# Design review: a minibinder for a Nocardia DUF4189 protein

The target was a DUF4189 domain-containing protein from Nocardia.

Target sequence: MKKLTTTVLRVTLTAAIAGTLLGVSAGPAAADQDKWGAIAYSPSTGATGGARNYSTKARAERVAVDTCDKSDCRVMLNFVNKCGAVARASDNSWSWGRGPTRADATANAIGAATGRNPQIKQSVCTD

Starting binder sequence: MKYMKLYIEKYFGTWLLILETDEDEEDGELIIFASKDFEKVYKQYLKYKALTVEEMKEKLGFR

Backbone model:
Amino acid sequence: MKKLTTTVLRVTLTAAIAGTLLGVSAGPAAADQDKWGAIAYSPSTGATGGARNYSTKARAERVAVDTCDKSDCRVMLNFVNKCGAVARASDNSWSWGRGPTRADATANAIGAATGRNPQIKQSVCTD
Amino acid sequence: MKYMKLYIEKYFGTWLLILETDEDEEDGELIIFASKDFEKVYKQYLKYKALTVEEMKEKLGFR
């Protein structure tokens, strides 16, 4: 018999699952946007505050000061699309660094210190 | 970055080495060194003052 059997067709209905399913990285990636960070500190207490991933420098700086939460908190540094870090040495002097990675920023903060045994007090990276 | 000004300010009993930069990314007044000991801040001032703008940008991580 040669019914050649068109009957076979039933099988061809592999449920084409919405093949569009999960490869649905659906939207275009968000446009590149600057992401700001800042670090503030209090000279009288040694408190710090950090901020990251804000669309403006001013907002990052305000959040850093607010997070520091002392009456004398003041912005120490800002940065965009990178990392920042602050260090305090054993003589209570302060320094900072910025860099494309946390390791770079912290190394730069330590390298800028003049006192002994500088320690990172705060580090912040943007995404 | 157009220019940099470097100066020392006393703030709540601490001496701040401040870098003021022209309008640019990462501009404003940045505290690049701070100590209660003025002589330490003054030595840092002299060190940074001797840098060219390009050397300053590299050392401080400007773009």

All structures were predicted, and each effect reflects a computed assessment of the interface, not a measurement.

## 1. E26Q/L60E

E26Q/L60E was strongly disfavored by the calculation. Binder Glu26 had formed salt bridges with target Lys82 and Arg98, while binder Leu60 had rested against target Trp96. The candidate could not be placed reliably on the target. Neutralizing the glutamate or charging a hydrophobic contact could each have been responsible.

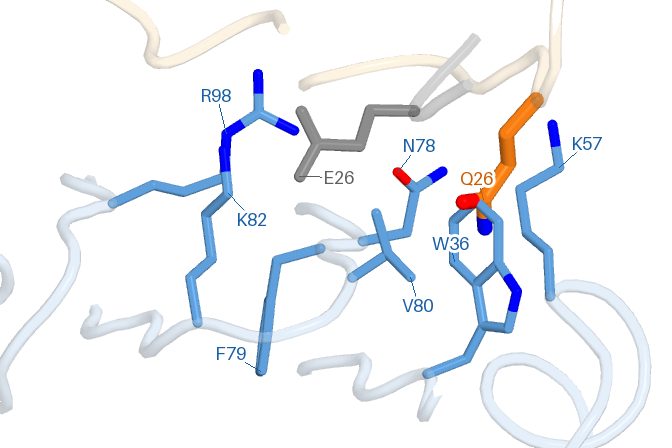
E26Q overlaid on the parent's pose near target Trp36, Lys82 and Arg98, with the old side chain gray, the new one orange and target residues blue. In every panel, a dashed line is a polar contact in that particular model; the text counts only contacts that most of the models share.

## 2. T52S

Predicted affinity was essentially unchanged by T52S. Neither threonine nor serine in this binder loop made a lasting contact with the target, and the starting design remained the parent sequence.

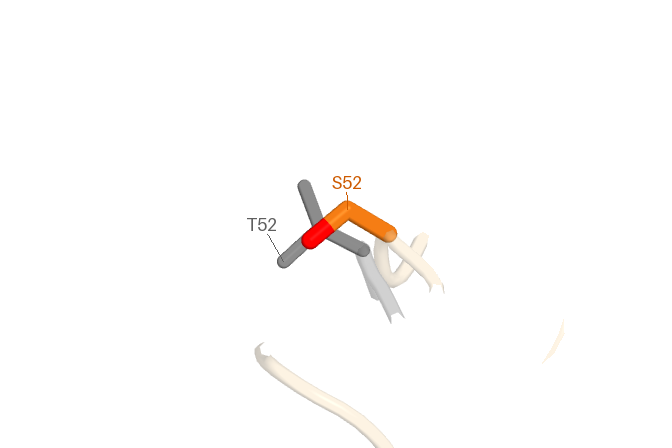
T52S, with no target residue close enough to draw.

## 3. E26D

E26D was predicted to diminish binding. Aspartate kept the salt bridge to target Arg98 but lost the one to Lys82, along with packing against Trp36, Phe79 and Val80 and a hydrogen bond to the Val80 backbone. Since the charge was the same, the shorter reach probably accounted for the loss.

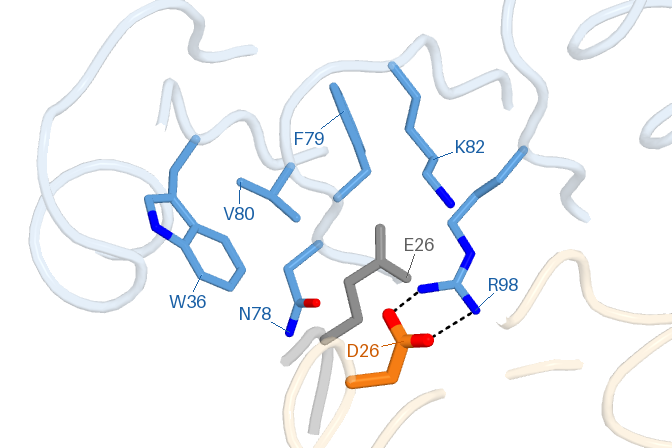
E26D beside target Trp36, Phe79, Val80, Lys82 and Arg98.

## 4. L30E/A34G

With L30E/A34G, predicted affinity fell sharply, and no dependable binding arrangement emerged. In the binder's third strand, Leu30 had lain against target Leu77 and Trp96, and Ala34 had shared a backbone hydrogen bond with target Trp94. A carboxylate may have suited that hydrophobic patch poorly, and glycine may have loosened the strand.

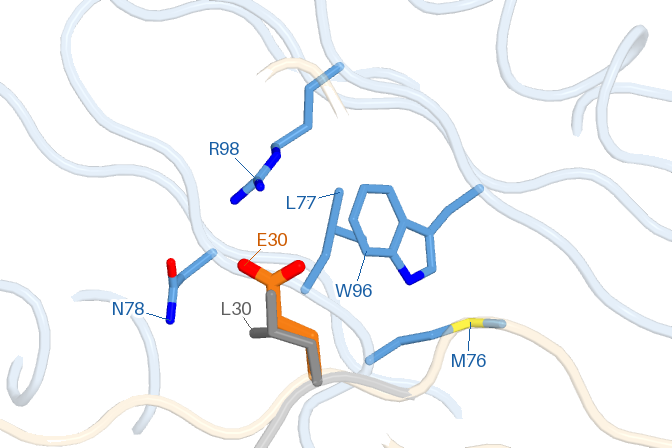
L30E overlaid on the parent's pose, near target Leu77 and Trp96.

## 5. V53K

The calculation favored V53K, and this candidate became the parent sequence. Neither residue at this position in the binder's second helix touched the target consistently. Elsewhere, binder Leu30 lost its packing against target Leu77, so the contacts did not explain the gain.

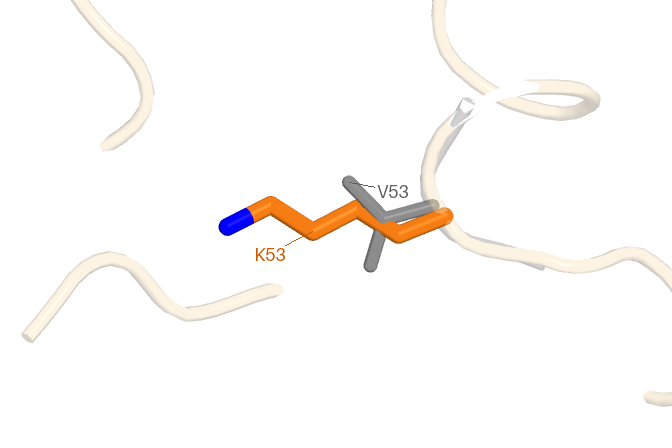
V53K, with no target residue within drawing range.

## 6. Y11W/G28I

Y11W/G28I was predicted to diminish binding greatly. In the binder's first strand, Tyr11 had nestled against target Pro43, Asp72 and Arg74. Tryptophan kept the hydrogen bond to the Asp72 backbone but packed only against Arg74. Binder Ile28 reached target Asn78, and binder Glu23 gained salt bridges to target Lys82 and Arg98. This candidate alone could not assign the loss to either edit.

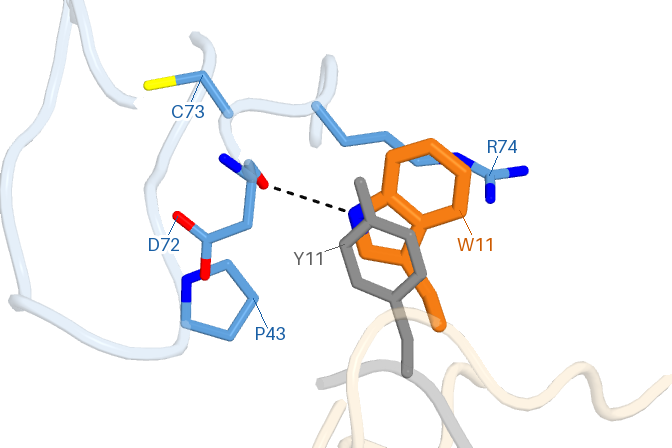
Y11W beside target Pro43, Asp72 and Arg74.

## 7. Y11W

On its own, Y11W was also strongly disfavored, showing that it sufficed for a large loss. Tryptophan retained contact with target Pro43 and Arg74 and the hydrogen bond to the Asp72 backbone, but no longer packed against Asp72. That modest change only partly explained the result; the larger ring perhaps fitted the site less well.

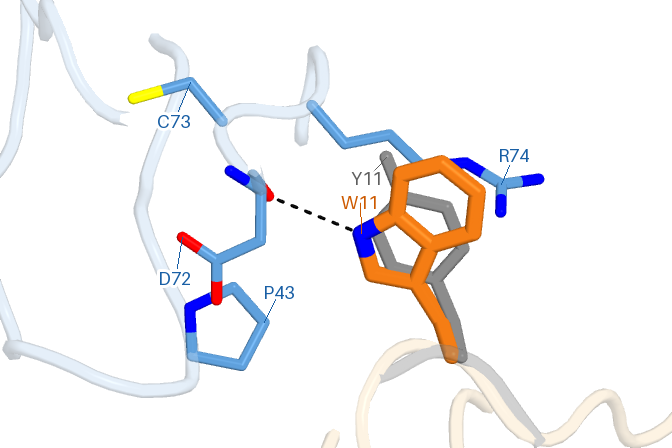
Y11W near target Pro43, Asp72 and Arg74, with the old binder laid onto the new pose.

## 8. F12D

Predicted affinity fell steeply with F12D. Binder Phe12, in a loop, had leaned on target Asp72. Aspartate replaced that packing with a second negative charge close to Asp72, making repulsion a likely cause.

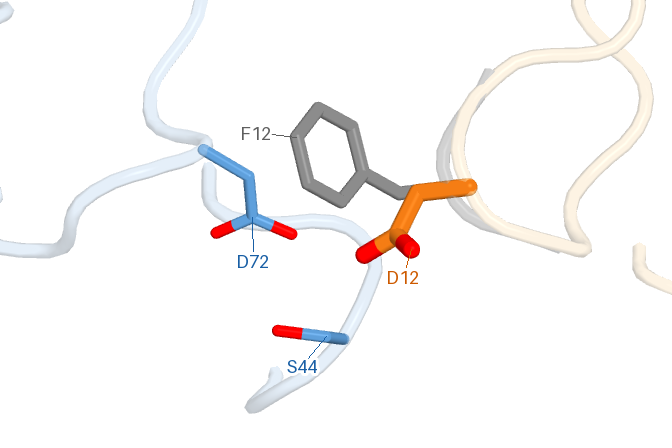
F12D next to target Ser44 and Asp72.

## 9. L16E/G28I

L16E/G28I was predicted to boost binding, and both edits entered the parent sequence. In the binder's second strand, Leu16 had only grazed target Tyr41 and Arg74. Glutamate hydrogen-bonded to Tyr41 and both packed and formed a salt bridge with Arg74, a plausible match for these polar partners.

As in candidate 6, binder Ile28 met target Asn78, binder Glu23 paired with target Lys82 and Arg98, and binder Leu30 regained target Leu77. Those shifts probably followed from G28I, but neither edit was tested alone, so the gain belonged to the pair.

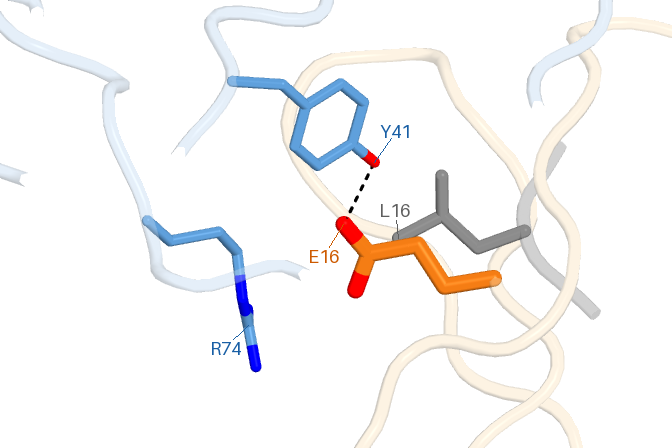
L16E with target Tyr41 and Arg74.

## 10. Y11I/L60A

The calculation heavily disfavored Y11I/L60A and found no reliable placement for the binder. The edits removed the aromatic ring that had met target Pro43, Asp72 and Arg74, and shortened the side chain that had touched target Trp96. Either loss of packing could have mattered.

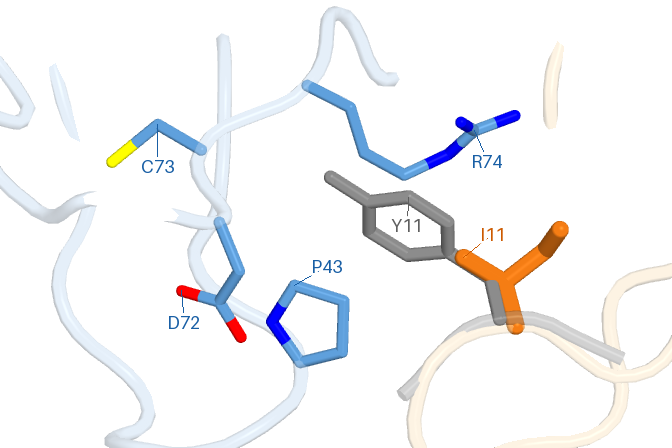
Y11I near target Pro43, Asp72 and Arg74.

## 11. D27P/E29T

Predicted affinity rose with D27P/E29T, which became the parent sequence. Binder Pro27 kept the backbone hydrogen bond to target Lys57. Binder position 29 gave up its salt bridge with target Arg74, and the threonine merely brushed Asn78. The contacts offered no clear reason for the gain, although proline's rigidity or threonine's preference for strands might have helped shape the third strand.

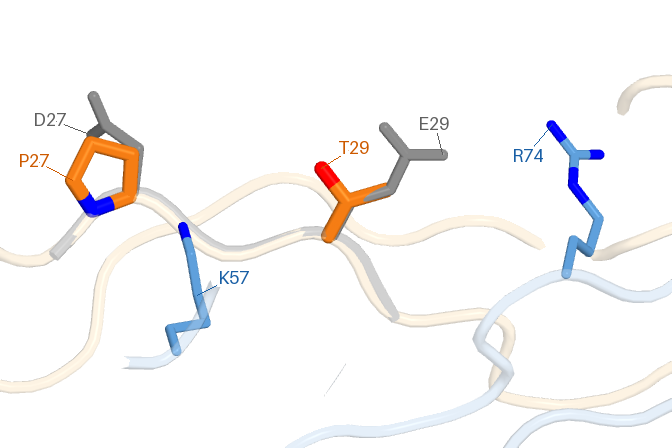
D27P/E29T with target Lys57 and Arg74.

## 12. E23R/Q44N

E23R/Q44N was predicted to diminish binding severely. Reversing the charge at binder position 23 traded salt bridges with target Lys82 and Arg98 for one with Asp34, plus packing against Val80. In the binder's first helix, the shorter Asn44 scarcely reached target Thr114, which Gln44 had packed against. Arginine may have been unwelcome near two basic residues, but the edits were not separated.

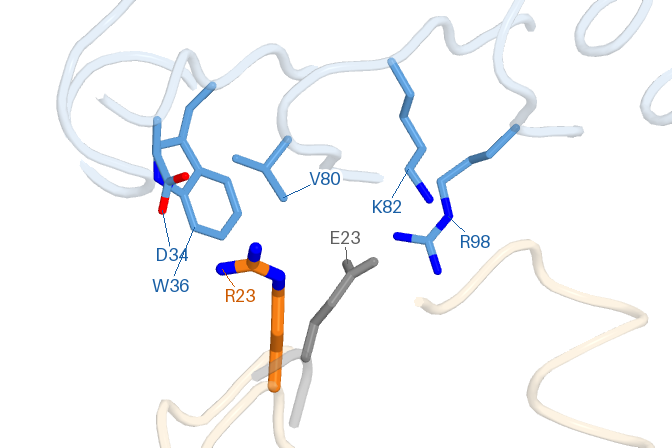
E23R among target Asp34, Val80, Lys82 and Arg98.

## 13. P27D/I28G

P27D/I28G, which restored two starting residues, was disfavored by the calculation. Binder Asp27 added a backbone hydrogen bond to target Asn78, but Gly28 lost isoleucine's packing against target Trp36 and Asn78. Binder Glu23 also lost both salt bridges, while Glu26 regained target Lys82. Reduced packing and a more flexible strand were both plausible causes.

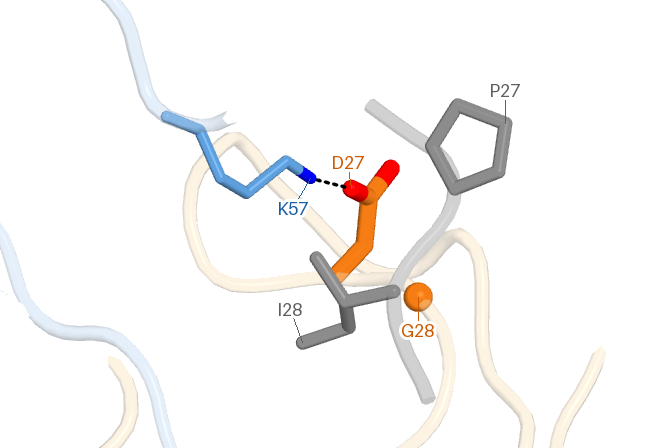
P27D/I28G near target Lys57, with the old binder laid onto the new pose.

## 14. E23L

E23L left predicted affinity about level, and the parent sequence was retained. Binder Leu23 made no persistent target contact, so the salt bridges to target Lys82 and Arg98 appeared dispensable. Their loss alone was therefore unlikely to explain candidates 12 and 13.

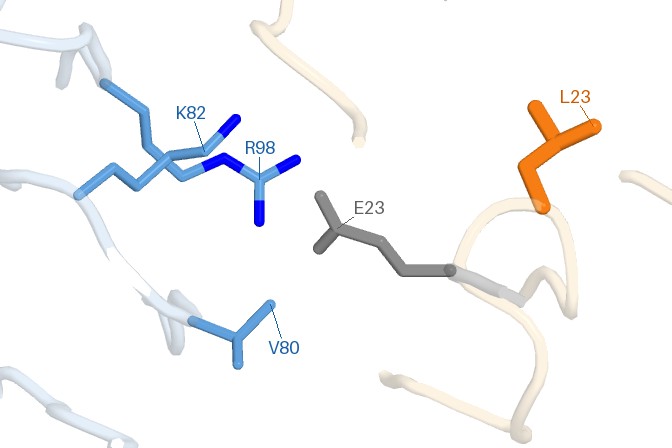
E23L near target Val80, Lys82 and Arg98.

## 15. Y11H/E16Y

Y11H/E16Y brought a large fall in predicted affinity, with no trustworthy model of the complex. Histidine offered a smaller ring to target Pro43, Asp72 and Arg74, while tyrosine at binder position 16 removed the carboxylate that had engaged target Tyr41 and Arg74. Both edits may have disturbed the same patch.

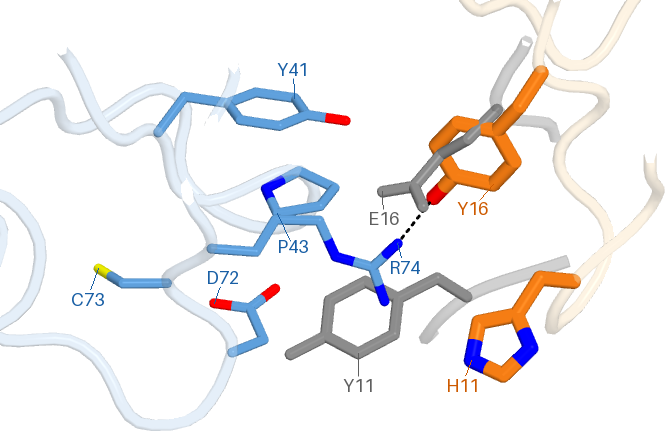
Y11H/E16Y with target Tyr41, Pro43, Asp72 and Arg74.

## 16. E26L/Q44E

The calculation disfavored E26L/Q44E. Binder Glu26 had by now formed a salt bridge with target Lys57. Leucine packed against that lysine and target Trp36 but could not pair with the charge, and binder Pro27 lost its hydrogen bond to Lys57. Binder Glu44 still touched target Thr114, so the contact changes pointed toward position 26, without excluding a cost from the new charge at 44.

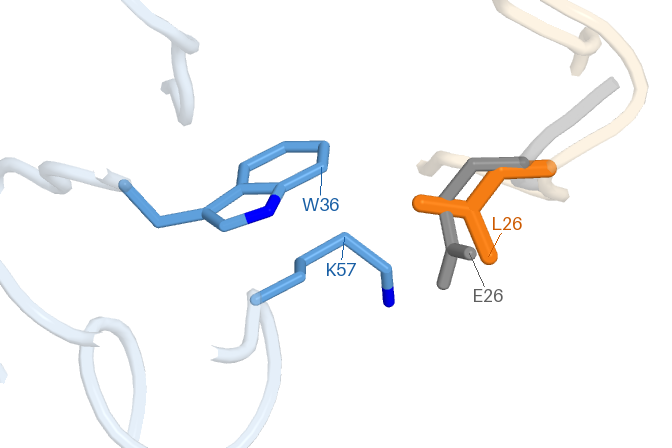
E26L beside target Trp36 and Lys57.

## The resulting design

Candidate 11 was the best overall. It carried L16E/D27P/G28I/E29T/V53K and was strongly favored over the starting design by the calculation, with a confidently predicted interface.

Final binder sequence: MKYMKLYIEKYFGTWELILETDEDEEPITLIIFASKDFEKVYKQYLKYKALTKEEMKEKLGFR

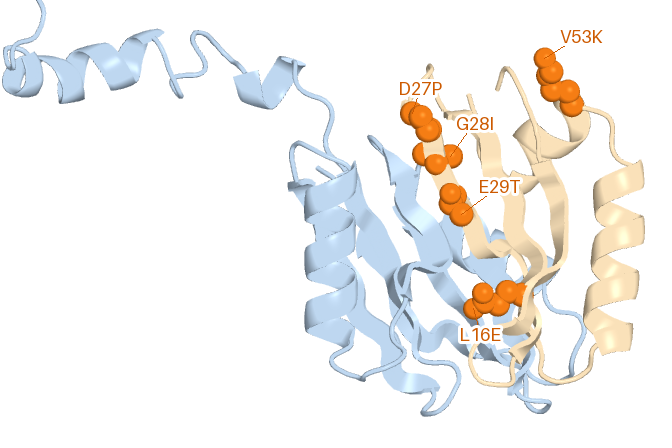
The final complex, with the target pale blue, the binder pale orange and side chains that differ from the start as orange spheres.

## What this target wants from a binder

Around target Pro43, Asp72 and Arg74, the predictions favored binder Tyr11 and Phe12. Every candidate that replaced Tyr11 fared far worse, though only tryptophan was tested alone. Nearby, binder Glu16 complemented target Tyr41 and Arg74, and was favored together with Ile28.

The binder's third strand carried much of the modelled interface, with Ile31 and Ala34 pairing backbone to backbone with target Met76 and Trp94. Hydrophobic binder residues Leu30, Ile32 and Leu60 covered target Trp96. The favored design also had a long acidic side chain at 26 near the target's lysines, along with Pro27, Ile28 and Thr29, each supported only by paired edits. Binder Lys53 helped for no visible reason, while positions 23 and 52 tolerated leucine and serine, respectively.

The predictions argued against tryptophan at binder position 11, aspartate at 12 and shortening Glu26 to aspartate. With less certainty, because the edits came in pairs, they also discouraged a positive charge at 23, a hydrophobic replacement at 26, glycine at 34, and acidic or truncated side chains facing target Trp96.